The target is a DUF1488 family protein from Xanthomonadaceae.

Target sequence: MNAIFTGKGTETLEGYSFQVRFLGREIACLVSSEALQDIDPENRFNSAEQQFLANQRHFVDQAERTIIAAIPAAVRVA

Starting antibody Fv, numbered sequentially along each chain: VH: EVQLQQSGAELVKPGASVKLSCTSSGFTSTRIYVQWVKQRPEEGLEWIGRIRPRNGKTKYDPKFQGKATITVDTSSNTAYLQLNSLTSEDTALYYCTRLEVLEDGLKKYWGQGTLVTVSA VL: DIQMTQSPASLSASVGETVTITCRASGNINGSVSWFQQKQGKSPQLLVYSASNLADGVPSRFSGSGSGTQYSLKINSLQPEDFGTYYCQHGVNNIRTFGGGTKLEIK

Modelled complex:
């Protein structure tokens, strides 16, 4: 099941905080301002929310990969 | 003065490959993106893709996936566009561009364009 | 898969007139819009980025605006050097897509 942006997010000093639903859970994620601008430097003078929403699929996909990578191998074996 | 110097015009046969170059005077730094744009007279501008020279990460428009490969040689400040399996639809003017991210803005520089003609 | 429809495809106007070129997207593009000018025989040049920010050296008679799915480029007091072709571009979903262009001809 793919991670899905829930529509809930807020701007922060560090960038944008957003919530995804994945693996039956709602998980809080953070994308930094640097990461937003790395993807869409032409949009850097718009809000962090606009920058996130313009590239939402990219950042949600990256969040999914990050969550999967954080799952311990020991859990997998058990 | 940043200038983008593109390689010369190409006349190639269908099915061949071609590799275009784009050299920037000065440097390839952490705040630069190199992009490639195709222009056919009746089709306007088409974005092919980009590379970030610092880390080599690329992104392509899906229409050019498999057709185009963008690379960079940071030691020579040269970006490349390789086009494979050429057809008459690849006949076009190809621009490289350099996007610089500044503290207070953006600058975008364009090369002069390289004409690729695909003819039997 | 967001499409850009640029209108009009061509436009004739007189020096001194005000013109507006519009791009409509098939989905919200969240201000991720740039505008380019291409004069005959020249490379394109950036006019506007982030929907409304003028690039360095661009005259103040140019302005960009819009939100959501619709964005516009306005040229006040059209000058002879302004004719050429104008393109919008969105940067959504980590790709860039140009509109079809608007050829601006002097009447």

Every structure and binding effect described here is predicted by computation, not measured.

## Trial 1

Q: Could you help me understand how heavy V101L with light N30Y and V92Y affects recognition of the target?

A: Predicted recognition improves, and this design becomes the template, the best so far, on which further replacements are made. In CDR-H3, heavy Leu101 rests on target Pro41, whereas valine lay against Arg44. Light Tyr30 (CDR-L1) still covers target Gln50, Leu53 and Ala54, and light Tyr92 (CDR-L3) still meets Ala54. Larger side chains may cover these surfaces better, though no single replacement can be credited.

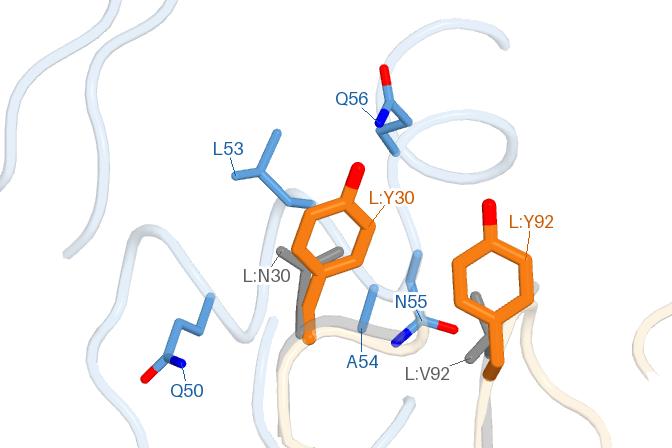
Light N30Y and V92Y near target Gln50, Leu53 and Ala54, with old side chains gray, new ones orange and target residues blue. Here and below, any dashes link polar atoms that lie close in one sampled model; some don't hold up in repeat predictions, and the text doesn't count them.

## Trial 2

Q: True or false: compared with the template, heavy R31L with L106R changes binding very little.

A: False; predicted binding deteriorates sharply. Heavy Leu31 (CDR-H1) cannot make arginine's hydrogen bond to target Gln37. Heavy Arg106 (CDR-H3) bonds to the backbone of target Glu42 instead of packing against that residue. The binder shifts, and heavy Arg50 loses its hold on target Ile39, suggesting that the new bond comes at the cost of overall fit.

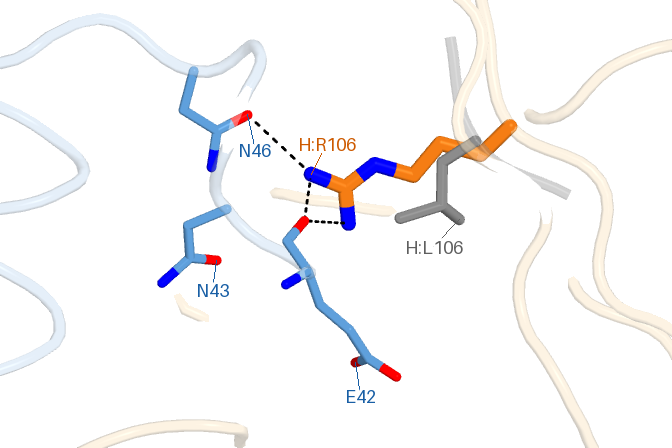
Heavy L106R near target Glu42, Asn43 and Asn46, with the old binder laid onto the new pose.

## Trial 3

Q: Is my colleague right that heavy L101V with light G31L binds more poorly than the template?

A: Yes, the prediction agrees. Heavy Val101 returns from target Pro41 to Arg44, and contacts gained in trial 1 disappear, including heavy Arg54's salt bridge to target Glu34. Light Leu31 (CDR-L1) keeps glycine's backbone bond to target Asn46 and adds packing on Asn46 and Gln50. Either the reversion or a stiffer light loop could be responsible.

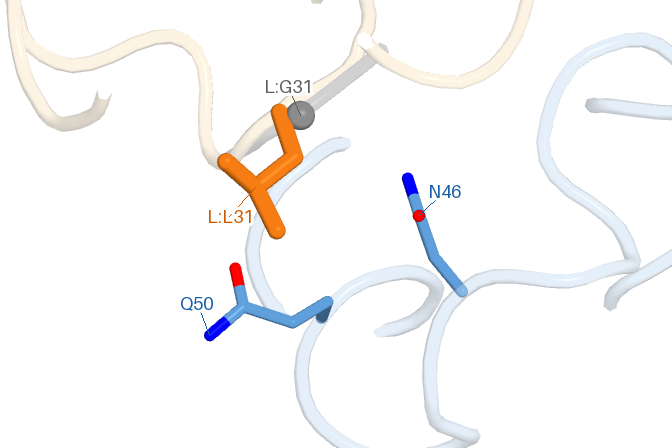
Light G31L beside target Asn46 and Gln50.

## Trial 4

Q: Is the variant with heavy L106I and light Y92F and N93S predicted to bind more strongly?

A: No, it appears to bind more weakly. Heavy Ile106 still meets target Glu42, and light Phe92 still meets Ala54. Light Ser93 (CDR-L3) retains the backbone pairing with Ala54 but loses the bond to target Asn55. Heavy-chain contacts with target Glu34, Asp38 and Ile39 also go, so even conservative replacements may disturb the fit.

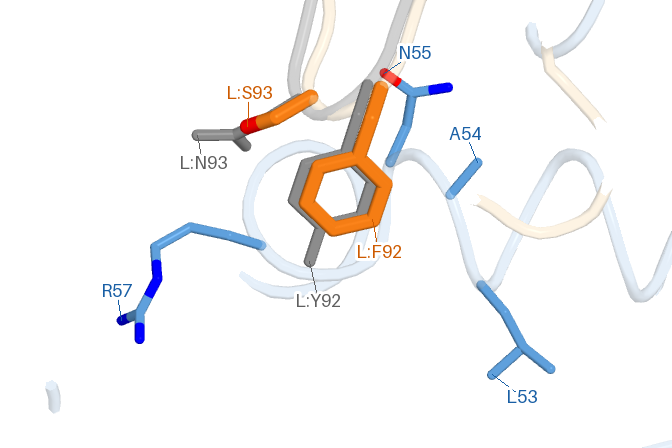
Light N93S and Y92F near target Ala54 and Asn55.

## Trial 5

Q: What effect do heavy Y33F and light N53V have on recognition?

A: Recognition is predicted to improve, making this the template. Heavy Phe33 (CDR-H1) gives up tyrosine's hydrogen bonds to target Gln37 and Asp38 while its ring stays against Asp38 and Pro41. Light Val53 (CDR-L2) lies on target Phe45, as asparagine did. Nonpolar groups may suit these surfaces because they cost less to strip of water.

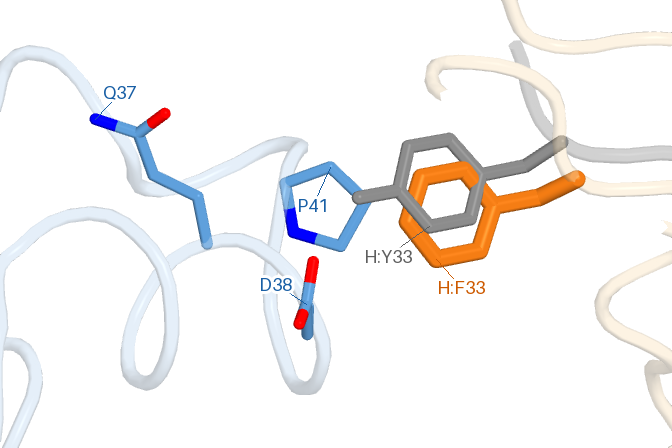
Heavy Y33F beside target Gln37, Asp38 and Pro41.

## Trial 6

Q: True or false: light G31H, S32R and V53M together make little difference to binding.

A: False; computed binding weakens. Light Arg32 (CDR-L1) trades serine's hydrogen bond to target Asp40 for salt bridges to Asp40 and Glu42. However, light His31 touches target Gln50 without glycine's bond to Asn46, and light Met53 only grazes target Phe45. Heavy Arg50 also loses its bond to target Ile39. The salt bridges apparently cannot offset these losses.

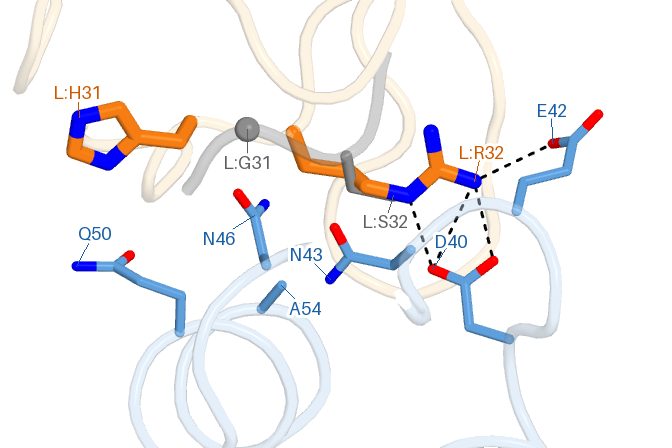
Light S32R and G31H near target Asp40, Glu42, Asn46 and Gln50.

## Trial 7

Q: My colleague thinks light N94L binds more poorly than the template. What is your opinion?

A: I disagree: it is predicted to bind more strongly and becomes the template. In CDR-L3, light Leu94 keeps the backbone bond to target Asn55 and extends its packing from Ile39 to Asp40, Asn55 and His58. Elsewhere, heavy Lys108 gains a salt bridge to target Glu42, while light Ser32 loses its bond to Asp40. This lone replacement earns the credit, probably by filling the space with a nonpolar side chain.

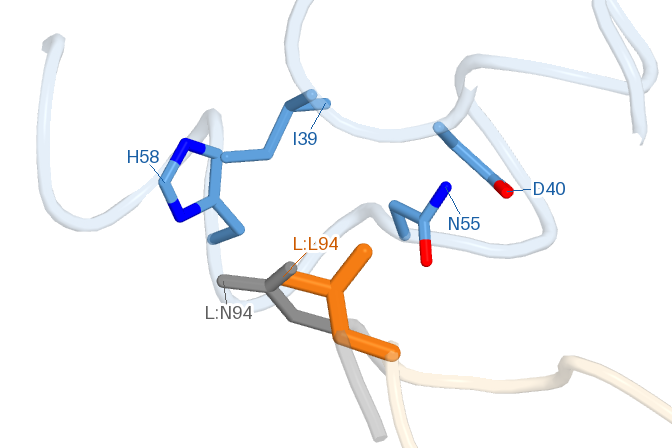
Light N94L among target Ile39, Asp40, Asn55 and His58.

## Trial 8

Q: Do heavy R50P and L106F with light G31A strengthen predicted binding?

A: No, it appears far weaker. In CDR-H2, heavy Pro50 cannot donate arginine's hydrogen bond to the backbone of target Ile39, and proline may distort the strand. Heavy Phe106 keeps contact with target Glu42 but leaves Pro41. Light Ala31 preserves the bond to target Asn46, which makes the heavy replacements the likelier causes.

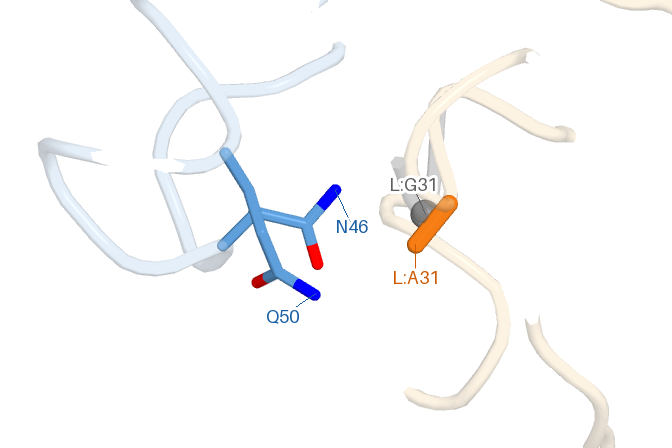
Light G31A beside target Asn46 and Gln50.

## Trial 9

Q: I wonder how heavy R52K affects recognition of the target.

A: Predicted recognition looks essentially the same, and the template stays. Heavy Arg52 (CDR-H2) forms a salt bridge and a hydrogen bond with target Asp38, which lysine hardly reaches. Meanwhile, heavy Gln35 gains a bond to target Glu42. Either that compensates, or the Asp38 contacts contribute little.

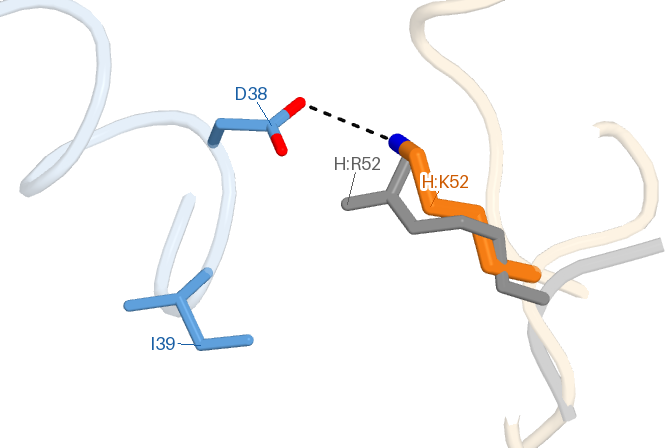
Heavy R52K near target Asp38 and Ile39.

## Trial 10

Q: True or false: heavy L99S and D104H with light R96F leave binding much as it was.

A: False; modelled binding deteriorates. Heavy Ser99 (CDR-H3) hydrogen-bonds to target Glu42 but gives up leucine's packing on Pro41 and Glu42. Light Phe96 (CDR-L3) forfeits arginine's salt bridges to target Asp40 and Glu42, plausibly leaving this acidic patch short of a partner. Heavy 104 only brushes target Arg44 and Phe45 either way.

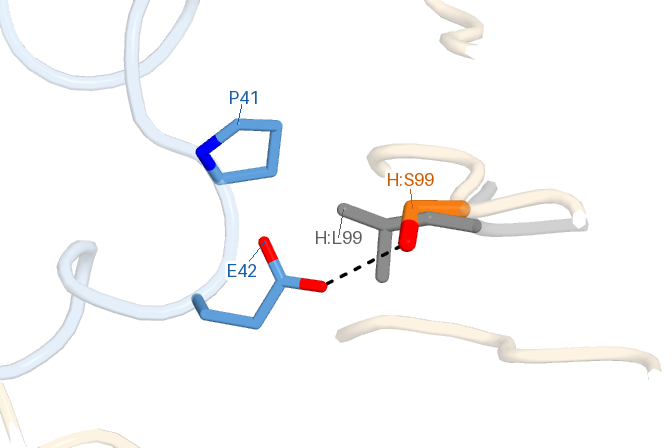
Heavy L99S beside target Pro41 and Glu42.

## Trial 11

Q: Is it true, as my colleague suspects, that heavy L102F binds more poorly?

A: No, predicted binding is comparable, and the template is kept. This CDR-H3 residue bonds to target Arg44 through its backbone, which phenylalanine does just as leucine did. That probably explains the tolerance, although heavy Glu103 loses its own bond to Arg44.

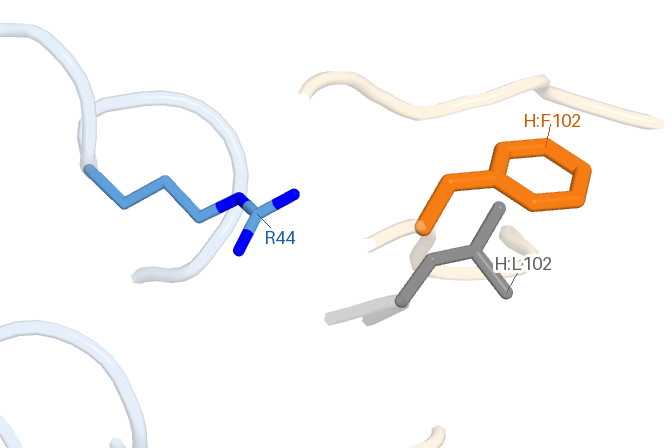
Heavy L102F beside target Arg44.

## Trial 12

Q: Is heavy L99Y with L101W predicted to bind more strongly?

A: No, it appears weaker. Heavy Tyr99 stays on target Pro41 but loses Glu42. Heavy Trp101 touches target Gln37, Pro41 and Arg44, just as the template's leucine does, and heavy Glu103's bond to Arg44 disappears. The rings reach no new partners and may crowd the loop.

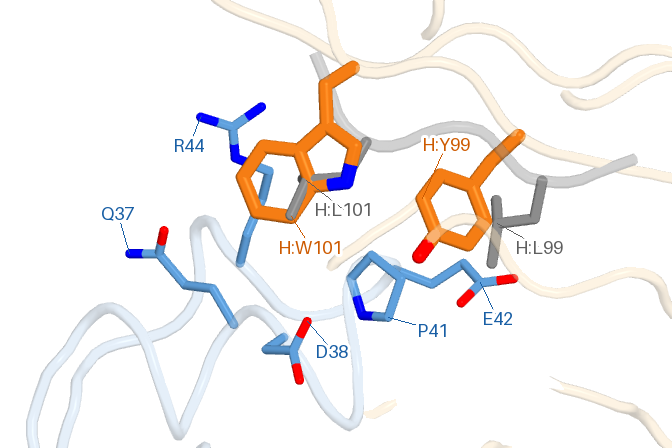
Heavy L101W and L99Y around target Gln37, Pro41, Glu42 and Arg44.

## Trial 13

Q: Could you explain what heavy R52Y with light S32V does to recognition?

A: Predicted recognition suffers greatly. Heavy Tyr52 loses arginine's hold on target Asp38, while light Val32 presses on target Asn43, which serine only skimmed. Heavy Leu99 leaves target Pro41, and heavy Leu102 and Glu103 release Arg44. Since trial 9 tolerated losing the Asp38 bonds, this wider disruption seems the better explanation.

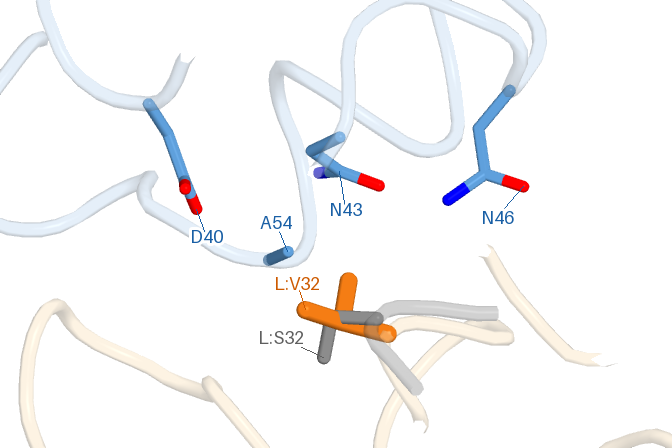
Light S32V near target Asp40, Asn43 and Asn46.

## Trial 14

Q: True or false: heavy E103P with light S50I and L94G barely alters binding.

A: False; computed binding falls steeply. Heavy Pro103 (CDR-H3) loses the backbone bond to target Arg44, as do heavy Leu102 and Gly105. Light Ile50 (CDR-L2) packs against target Asn43, Phe45 and Asn46 but lacks serine's hydrogen bonds to the backbone of Glu42 and Phe45. Light Gly94 keeps its bond to target Asn55 but surrenders all of leucine's packing. Any of the three could contribute.

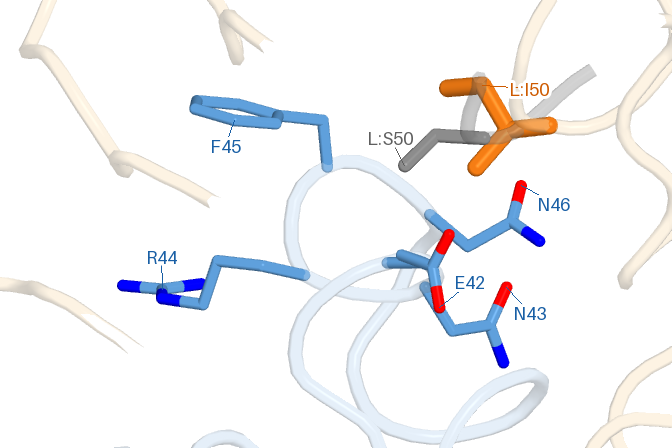
Light S50I beside target Glu42, Asn43, Phe45 and Asn46.

## Trial 15

Q: Would you agree with my colleague that heavy L106E binds more poorly than the template?

A: Yes, predicted binding is far poorer. Heavy Glu106 gains a salt bridge to target Arg44, but loses leucine's contact with Pro41 and puts a negative charge beside Glu42. Repulsion probably contributes. Arginine, isoleucine and phenylalanine here also appeared in weaker designs, albeit with other replacements, so leucine's shape may matter too.

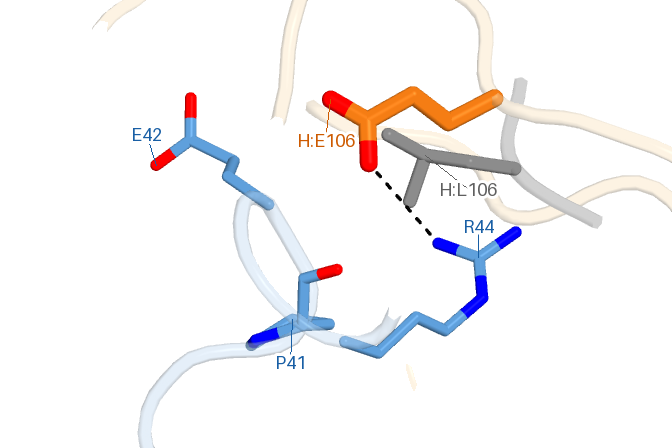
Heavy L106E near target Pro41, Glu42 and Arg44.

## What the target wants

The best design comes from trial 7 and is predicted to bind far better than the start. It carries heavy Y33F and V101L with light N30Y, N53V, V92Y and N94L.

Final sequence: VH: EVQLQQSGAELVKPGASVKLSCTSSGFTSTRIFVQWVKQRPEEGLEWIGRIRPRNGKTKYDPKFQGKATITVDTSSNTAYLQLNSLTSEDTALYYCTRLELLEDGLKKYWGQGTLVTVSA VL: DIQMTQSPASLSASVGETVTITCRASGNIYGSVSWFQQKQGKSPQLLVYSASVLADGVPSRFSGSGSGTQYSLKINSLQPEDFGTYYCQHGYNLIRTFGGGTKLEIK

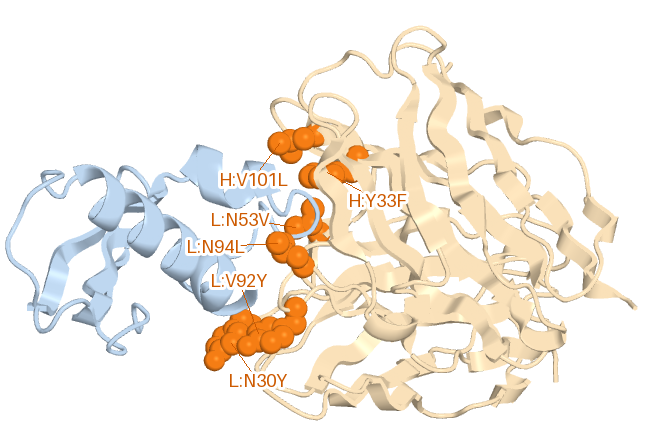
The final complex, with the target pale blue, the binder pale orange and side chains that differ from the start as orange spheres.

The predictions favor nonpolar cover for target Pro41, supplied by heavy Phe33, Leu99, Leu101 and Leu106. They also favor light Val53 on target Phe45, light Tyr30 and Tyr92 around Ala54 and, with the most direct evidence, light Leu94 between Ile39 and His58.

The polar contacts to preserve are light Arg96 with target Asp40 and Glu42, heavy Arg50 with the Ile39 backbone, and the small light Ser50 with the backbone of Glu42 and Phe45. Backbone bonds also tie CDR-H3 to target Arg44, light Gly31 to Asn46, and CDR-L3 to Ala54 and Asn55. Heavy 52 tolerates lysine, and heavy 102 phenylalanine.

The clearest thing to avoid is an acidic side chain at heavy 106, beside target Glu42. Trials with several replacements also caution against prolines at heavy 50 and 103, large rings at heavy 99 and 101, enlarging light 31 or 32, and trading close packing for an extra polar bond.